# Mutations in an antibody Fv modelled against early nodulin-like protein 7

The target was the phytocyanin domain of early nodulin-like protein 7 from Arabidopsis thaliana.

Target sequence: RDFKVGDEFGWRVPLQNDSAVYSHWASSNRFHIGDSLSFVYDKDSVMEVDKWGFYHCNGSDPITAFDNGNSTFDLDRPGLFYFISGSNQHCTSGQRLIVEVMH

Starting Fv, numbered sequentially along each chain: VH: QVQLVQSGAEVKKPGASVKVSCKAFGYTSTRYDIHWVRQAPGQGLEWVGWIDFKSGDTRYAQKFQGRVTMTRDTSISTAYMELSRLRSDDTAVYYCARHEEFNPDLYFEYWGQGTMVTVSS VL: DIQMTQSPSSVSASVGDRVTIACQASQSIGNALNWYQQRPGKAPQLLIYKATSLQSGVPSRFSGSGSGTDFTLTINSLQPEDFATYYCQQVFGNGITFGGGTKLEIK

Folding the sequences together gives this model.
Amino acid sequence: RDFKVGDEFGWRVPLQNDSAVYSHWASSNRFHIGDSLSFVYDKDSVMEVDKWGFYHCNGSDPITAFDNGNSTFDLDRPGLFYFISGSNQHCTSGQRLIVEVMH
Amino acid sequence: QVQLVQSGAEVKKPGASVKVSCKAFGYTSTRYDIHWVRQAPGQGLEWVGWIDFKSGDTRYAQKFQGRVTMTRDTSISTAYMELSRLRSDDTAVYYCARHEEFNPDLYFEYWGQGTMVTVSS
Amino acid sequence: DIQMTQSPSSVSASVGDRVTIACQASQSIGNALNWYQQRPGKAPQLLIYKATSLQSGVPSRFSGSGSGTDFTLTINSLQPEDFATYYCQQVFGNGITFGGGTKLEIK
């Protein structure tokens, strides 16, 4: 299955009163190996990063990165995947996501 | 609640190594990180490095690269920091601190009591 | 590395006073700034995370403000138990660094 990250809200800086929008979105879904995530955005980016990159909003050594406005990531293993906006200000403002993939 | 208990004080000579332990008590899982922070007498706090308790992955502050090794034993909920080629300016209290894996905000809610390591000729 | 400049290094104050402590980052860190209190002989304890969020159990006389490079911890109406050393901590970038600390002493 393909999941659109944030649903109709998409991938952008969270609203001031909903800084946990992506955590809420992730917790309302179940992800399995073979699923994919689609990030839809304008004038932004998305990076898959390791755990350290996620907590520090550090996109300098991403696993995978896109800035093409509509980016798809395959969930090809169980465990945690980490995503940030490549904009540091956006990431620290809550534009980041943790996904747990089940067997 | 989670409690971190560290090994006792150590006195070492220059050139030796020290291994400090940090054991977690309470609701123990492997889904957390352990950070090590040191404080020389009368000085501020200095981050040494980090270990992912589940995976064993580590990152060290540049200052300690090549001298520090962080490990863990998940069967006894214990993390370790080993510092080699000790110098007198390594004299400090060494703290372990814990961050929960699913918390996107990085801060240290739980701290060990500290381990004094004294390096003297 | 991101340098954290904390000021003042010490301050003398009386019970009931209002105290402000400043922390400045060498580059923007967004809101990735925490404040800790350390009493003599004890481990640090978290007061504020994410620049402005008060940790559970911390008295409301503590507050944090700022973003980017300039951050402030404010203690309104000092109490006897507040005489301690305070550290800011940045958790942005490739490492973790603390400010130099501010020792709050009784006048």

All structures were predicted, and every binding outcome was computed from their interfaces rather than measured.

## Variant 1: VH Glu101 to Ala, VH Leu106 to Ser, VL Gly93 to Ser

Predicted affinity probably fell, so the starting Fv remained the working design. In CDR-H3, Ala101 kept a backbone hydrogen bond to target Tyr55 but lost the salt bridge to target Lys51 and the packing against Leu80. VH Ser106 only grazed target Tyr55, where leucine had covered Tyr55 and His56. VL Ser93 preserved the backbone bond to target His56, making the shortened VH side chains the likelier cause.

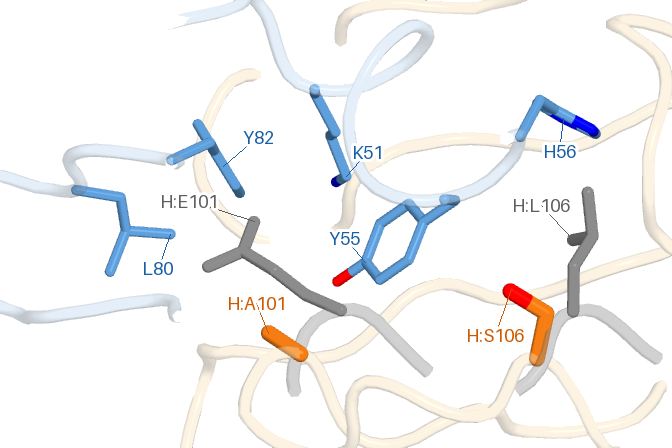
VH Glu101 to Ala and Leu106 to Ser (old side chains gray, new orange) with target Lys51, Tyr55, His56 and Leu80 (blue). Each close-up shows one of several predicted models, with close polar atoms joined by dashes; the text follows the consensus of the predictions, so the two can differ.

## Variant 2: VH Phe102 to Leu, VL Val91 to Phe, VL Phe92 to Tyr

These mutations left predicted binding essentially unchanged and were not kept. VH Leu102 lay against hydrophobic target Leu80 and Ile98, as phenylalanine had. In CDR-L3, Phe91 retained the backbone bond to target His56, and VL Tyr92 added a hydrogen bond to target Asn88. Loss of the VH Glu101 salt bridge may have offset that gain.

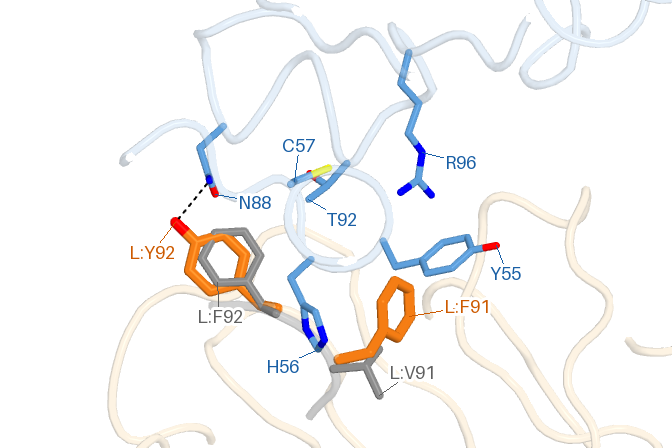
VL Phe92 to Tyr and Val91 to Phe near target His56, Cys57 and Asn88.

## Variant 3: VH Arg59 to Met, VL Ile29 to Thr, VL Gly95 to Asn

The modelled interface probably deteriorated, and the variant was dropped. In CDR-H2, Met59 still leaned on target Trp52 but, being neutral, could not replace the salt bridge to target Asp50. VL Thr29 scarcely reached target Thr92, while VL Asn95 lost glycine's faint contacts with target Trp52 and His56. Target His56 also lost contacts from VH Leu106 and VL Val91.

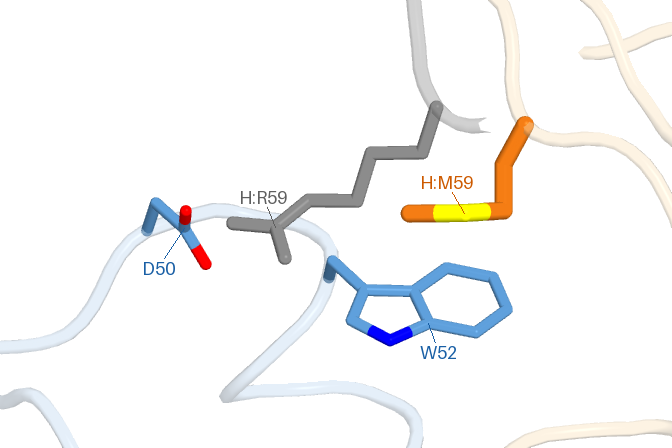
VH Arg59 to Met beside target Asp50 and Trp52.

## Variant 4: VH Arg31 to Phe, VH Glu100 to Asp, VL Phe92 to Tyr

This combination was predicted to diminish binding and was discarded. No reliable bound arrangement emerged, leaving the new contacts unknown. Previously, VH Glu100 had brushed target Tyr55, VL Phe92 had rested on target Asn88, and CDR-H1 Arg31 had formed a salt bridge with target Glu100. Phenylalanine cannot supply that charge, which may have contributed.

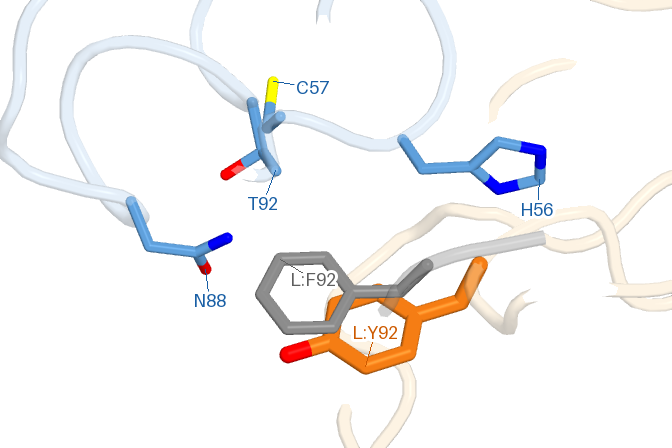
VL Phe92 to Tyr with target His56, Cys57, Asn88 and Thr92.

## Variant 5: VH Asp105 to Asn, VL Val91 to Trp, VL Phe92 to Tyr

Predicted affinity rose, and this variant became the working design. Where valine had offered only a backbone bond, the broad indole of VL Trp91 also met target Tyr55, His56, Cys57, Thr92 and Arg96. VL Tyr92 packed against target Cys57 and Asn88, and VL Asn31 gained hydrogen bonds to target Thr92 and Ser93. The wider VL contact apparently outweighed the loss of salt bridges from VH positions 105 and 101 to target Arg96 and Lys51, although no single mutation could be credited.

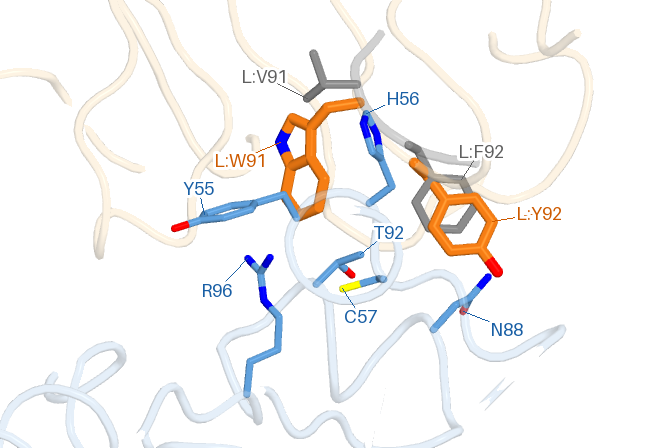
VL Val91 to Trp and Phe92 to Tyr among target Tyr55, His56, Cys57, Asn88, Thr92 and Arg96.

## Variant 6: VL Gly30 to Tyr

This CDR-L1 mutation was expected to help slightly and was carried forward. Glycine had only skimmed target Asn88, Gln89 and Thr92, whereas tyrosine packed against all three and hydrogen-bonded to Asn88. Its ring plausibly covered a polar helical surface that glycine, lacking a side chain, had left open.

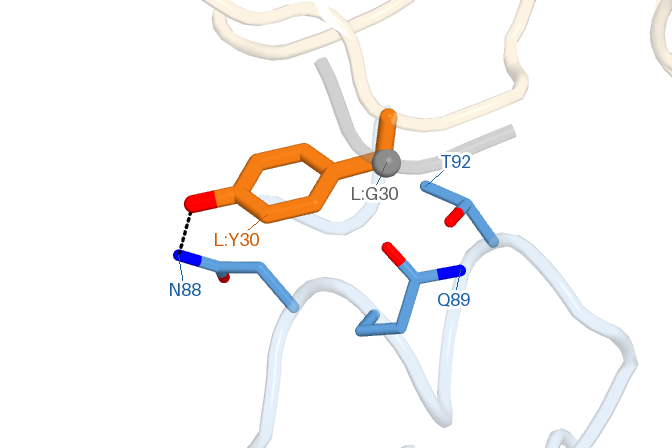
VL Gly30 to Tyr beside target Asn88, Gln89 and Thr92.

## Variant 7: VH Trp50 to Ile, VH His99 to Ile

Predicted affinity fell sharply, and the pair was rejected. The complex could not be modelled with confidence. In the working design, VH Trp50 had packed against target Lys51, Trp52 and Tyr55, and VH His99 against target Tyr55. Branched isoleucines may have fitted this aromatic patch less well than flat rings.

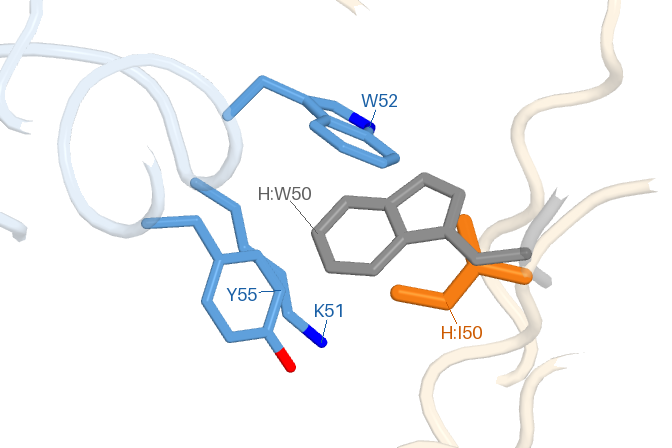
VH Trp50 to Ile with target Lys51, Trp52 and Tyr55.

## Variant 8: VL Asn31 to Trp, VL Trp91 to Gln

These mutations were expected to hurt and were not retained. VL Gln91 hydrogen-bonded to target Tyr55 and His56 but gave up the indole's packing. VL Trp31 contacted target Thr92 and Ser93 yet lost asparagine's hydrogen bond to Thr92. Either the polar amide at VL position 91 or the bulk at 31 could have been responsible.

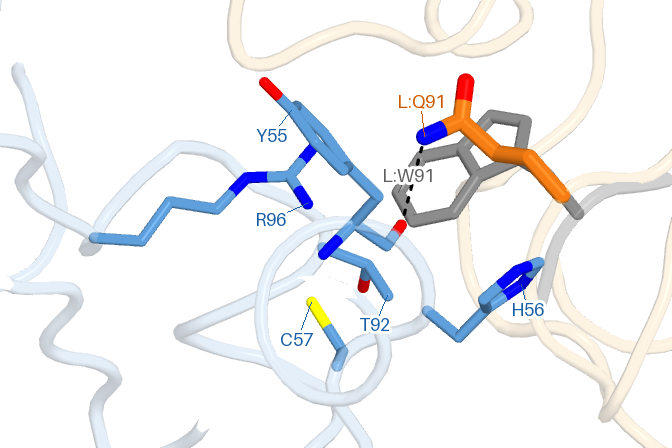
VL Trp91 to Gln near target Tyr55, His56 and Arg96.

## Variant 9: VH Lys54 to Arg

Predicted affinity held steady, and lysine stayed. This CDR-H2 lysine had no persistent target contact, and arginine only grazed target Leu80 and Glu100, consistent with a charge-preserving exchange at the rim of the interface.

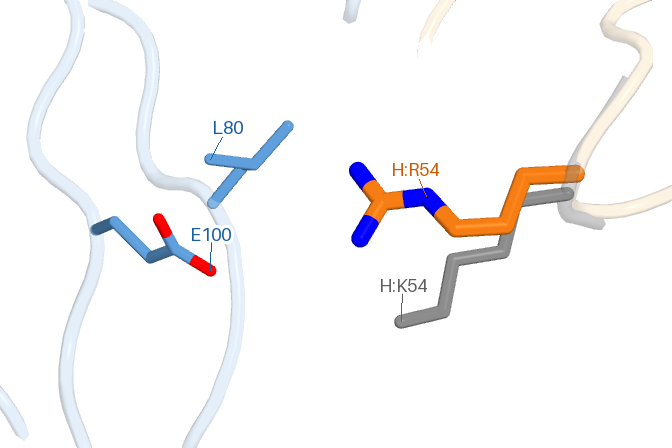
VH Lys54 to Arg near target Leu80 and Glu100.

## Variant 10: VH His99 to Ile, VL Asn31 to Thr, VL Asn94 to Leu

The modelled interface deteriorated severely, and the variant was set aside. Its placement on the target was too uncertain to assign contacts. The mutations removed the VH His99 ring from target Tyr55 and replaced two VL amides that had hydrogen-bonded to target Thr92 and Asn58. VH Ile99 was shared with variant 7, making it a suspect without isolating it.

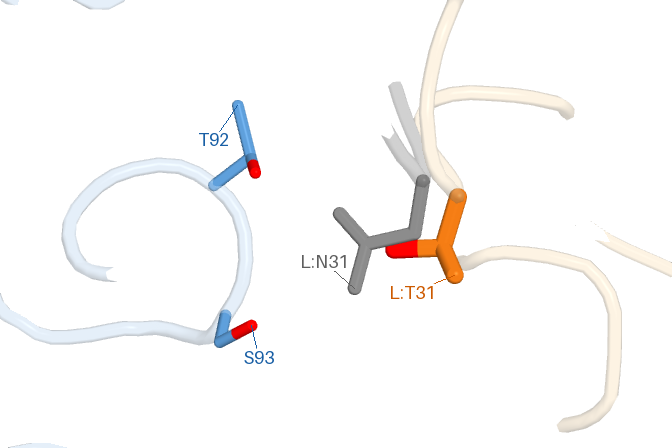
VL Asn31 to Thr beside target Thr92 and Ser93.

## Variant 11: VH Thr30 to Ile, VH Asn105 to Asp, VL Tyr92 to Phe

This set was predicted to boost binding and entered the working design. VH Asp105 restored the salt bridge to target Arg96, which neutral asparagine had hardly touched. VL Phe92 surrendered a hydrogen bond to target Asn88 but extended its packing from target Cys57 and Asn88 to Thr92. Neither residue at VH position 30 made steady contact, so the two reversions offered the more direct explanation.

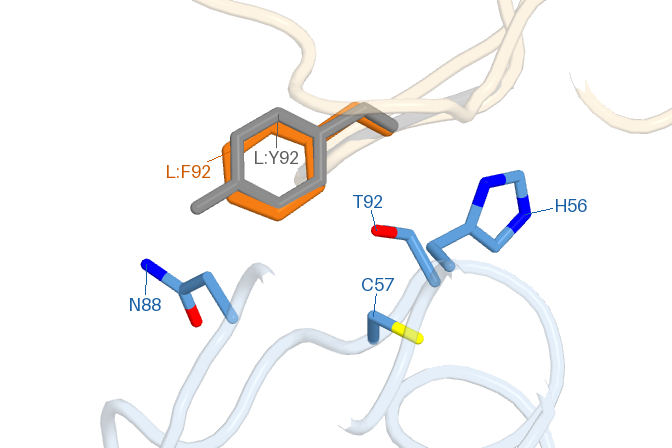
VL Tyr92 to Phe with target Cys57, Asn88 and Thr92.

## Variant 12: VH Pro104 to Ala, VL Tyr30 to Asn, VL Ala32 to Gln

Predicted affinity fell steeply, and none of these was kept. VH Ala104 maintained proline's contacts with target Phe54 and Arg96. VL Asn30 held target Asn88 but lost Gln89 and Thr92, while VL Gln32 added hydrogen bonds to target His56 and Asn88. VL Lys50 also came close to the like-charged target Arg96. Repulsion, reduced ring coverage or a looser CDR-H3 without proline might have outweighed the new bonds.

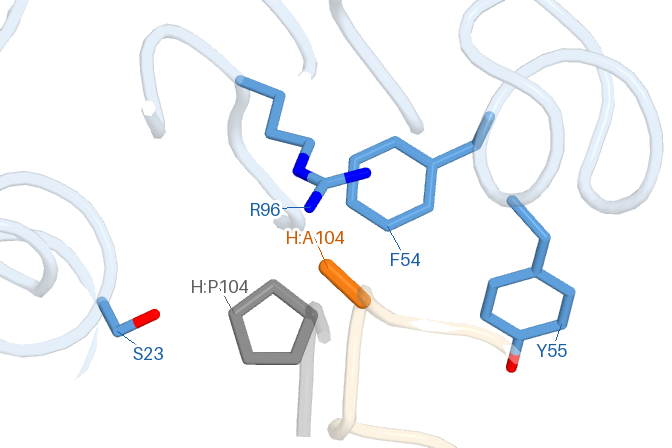
VH Pro104 to Ala among target Ser23, Phe54, Tyr55 and Arg96.

## Variant 13: VH His99 to Met, VH Asp105 to Thr, VL Asn31 to Thr

Together these were predicted to diminish binding, so the working design stood. VH Met99 still met target Tyr55, and VL Thr31 hydrogen-bonded to target Thr92, though no longer to Ser93. VH Thr105 forfeited the salt bridge to target Arg96. Nearby, VH Glu101 lost contacts with target Tyr55 and Leu80, and VH Pro104 with target Phe54, suggesting a less well seated CDR-H3.

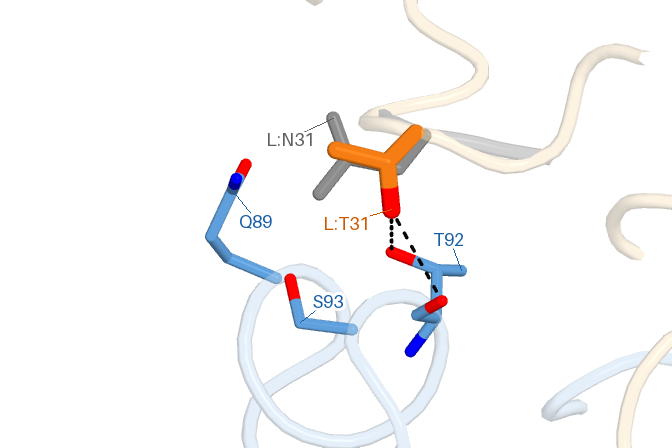
VL Asn31 to Thr with target Gln89, Thr92 and Ser93.

## Variant 14: VH Lys54 to Arg, VL Ile96 to Thr

The modelled interface neither improved nor deteriorated appreciably, and the pair was left out. VH Arg54 now formed a salt bridge with target Glu100, while the smaller, polar VL Thr96 lost most of isoleucine's contact with target His56. The effects may have cancelled, or both may have been small.

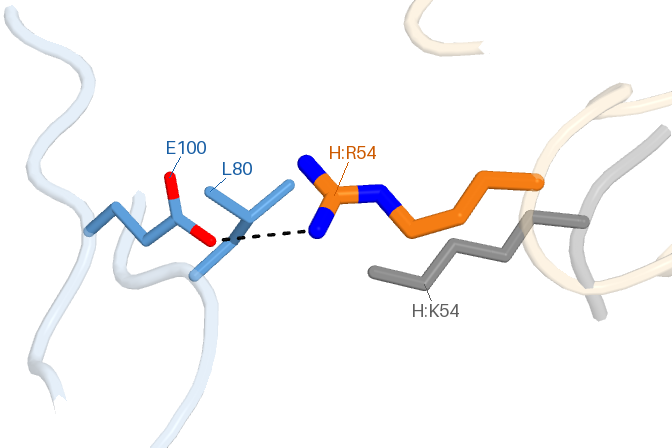
VH Lys54 to Arg beside target Leu80 and Glu100.

## Variant 15: VL Trp91 to Val

This reversion made little difference to predicted affinity and was not adopted. Valine kept the backbone hydrogen bond to target His56 but lost the packing against target Tyr55, His56, Cys57, Thr92 and Arg96. Despite its broad footprint, the indole appeared dispensable in this background.

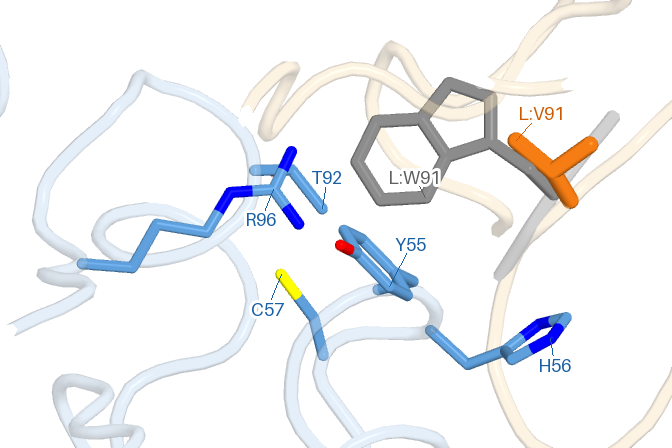
VL Trp91 to Val among target Tyr55, His56, Cys57, Thr92 and Arg96.

## Variant 16: VH Lys54 to Arg

Predicted binding stayed level, and the mutation was not carried forward. Arginine brushed target Leu80, which lysine had not reached, but the salt bridge of variant 14 did not recur, suggesting that it was marginal.

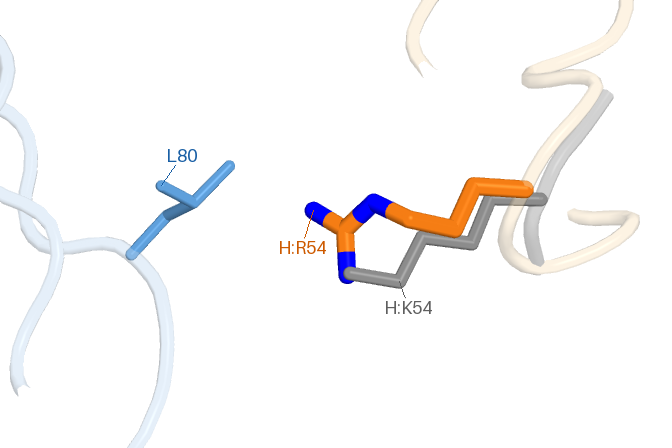
VH Lys54 to Arg near target Leu80.

## Variant 17: VL Tyr30 to Phe, VL Ala32 to Ser

The pair was expected to hurt and was discarded. VL Phe30 still covered target Asn88, Gln89 and Thr92 but lacked the hydroxyl that had bonded to Asn88. VL Ser32, like alanine, scarcely met target Thr92. Because the same hydrogen bond had vanished harmlessly in variant 15, the contacts did not fully explain the decline.

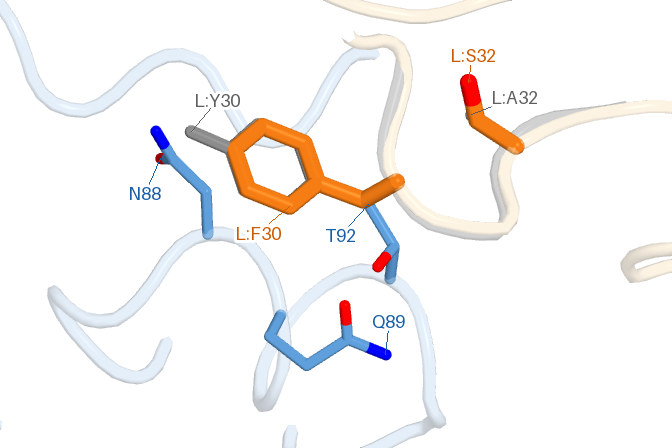
VL Tyr30 to Phe and Ala32 to Ser with target Asn88, Gln89 and Thr92.

## Variant 18: VL Ser53 to Thr, VL Trp91 to Val

The modelled interface improved slightly, and both mutations were kept. VL Val91 only skimmed target Tyr55 and His56 in place of the indole's broad packing, and CDR-L2 position 53 made no lasting contact before or after. Valine alone had been neutral, hinting at an indirect contribution from threonine, but the contacts gave no clear reason.

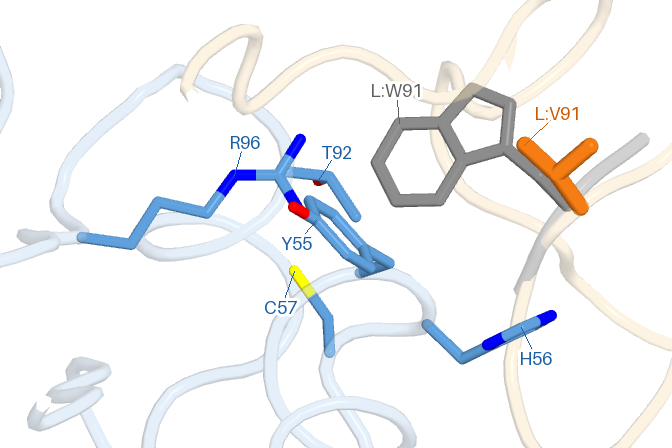
VL Trp91 to Val near target Tyr55, His56 and Arg96.

## Variant 19: VH Asp33 to Asn, VH Ser55 to Glu

Predicted affinity rose slightly, and the pair joined the working design. In CDR-H1, Asn33 exchanged a salt bridge with target Lys51 for hydrogen bonds to target Lys51 and Tyr55. VH Glu55, like serine, made no steady contact. An amide may have sufficed because VH Asp52 and Glu101 also paired with that lysine, although the two mutations were not tested separately.

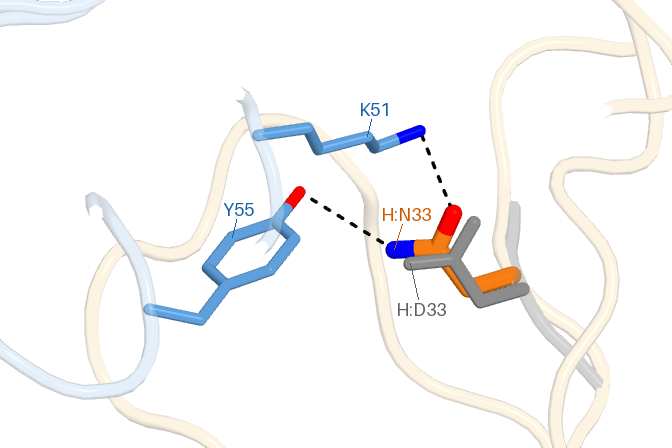
VH Asp33 to Asn beside target Lys51 and Tyr55.

## The final design and what the predictions favored

Variant 19 was the best design overall, with predicted binding far better than at the start and a confidently modelled interface. It carried VH Thr30 to Ile, Asp33 to Asn and Ser55 to Glu, together with VL Gly30 to Tyr and Ser53 to Thr.

Final Fv: VH: QVQLVQSGAEVKKPGASVKVSCKAFGYTSIRYNIHWVRQAPGQGLEWVGWIDFKEGDTRYAQKFQGRVTMTRDTSISTAYMELSRLRSDDTAVYYCARHEEFNPDLYFEYWGQGTMVTVSS VL: DIQMTQSPSSVSASVGDRVTIACQASQSIYNALNWYQQRPGKAPQLLIYKATTLQSGVPSRFSGSGSGTDFTLTINSLQPEDFATYYCQQVFGNGITFGGGTKLEIK

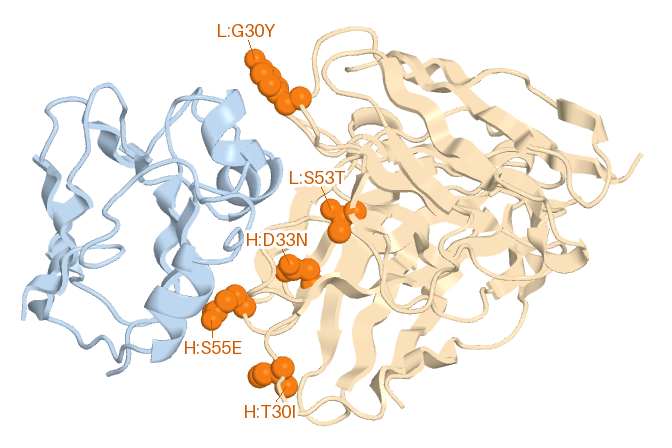
The final complex, with the target pale blue, the binder pale orange and side chains differing from the start as orange spheres.

The predictions favored a binder that enclosed the helical stretch from target Lys51 to His56 with rings at VH Trp47, Trp50 and His99, aliphatic side chains at VH Leu106 and VL Ile96, and CDR-L3 backbone hydrogen bonds. Complementary charges surrounded this core: VH Asp52 and Glu101 for target Lys51, VH Asp105 for target Arg96, and VH Arg31 for target Glu100. A hydrophobic residue at VH position 102 suited target Leu80 and Ile98. Around target Asn88 and Thr92, the models preferred aromatic VL Tyr30 and Phe92, hydrogen-bonding Asn31 and small Ala32. Only VL Tyr30 gave a predicted gain in isolation.

The predictions disfavored combinations that put isoleucine at VH position 99, stripped charge from VH positions 31, 59 or 101, or replaced VL Tyr30, Asn31 or Ala32. Extra bulk at VL position 91 and arginine at VH position 54 added contacts without raising predicted affinity on their own.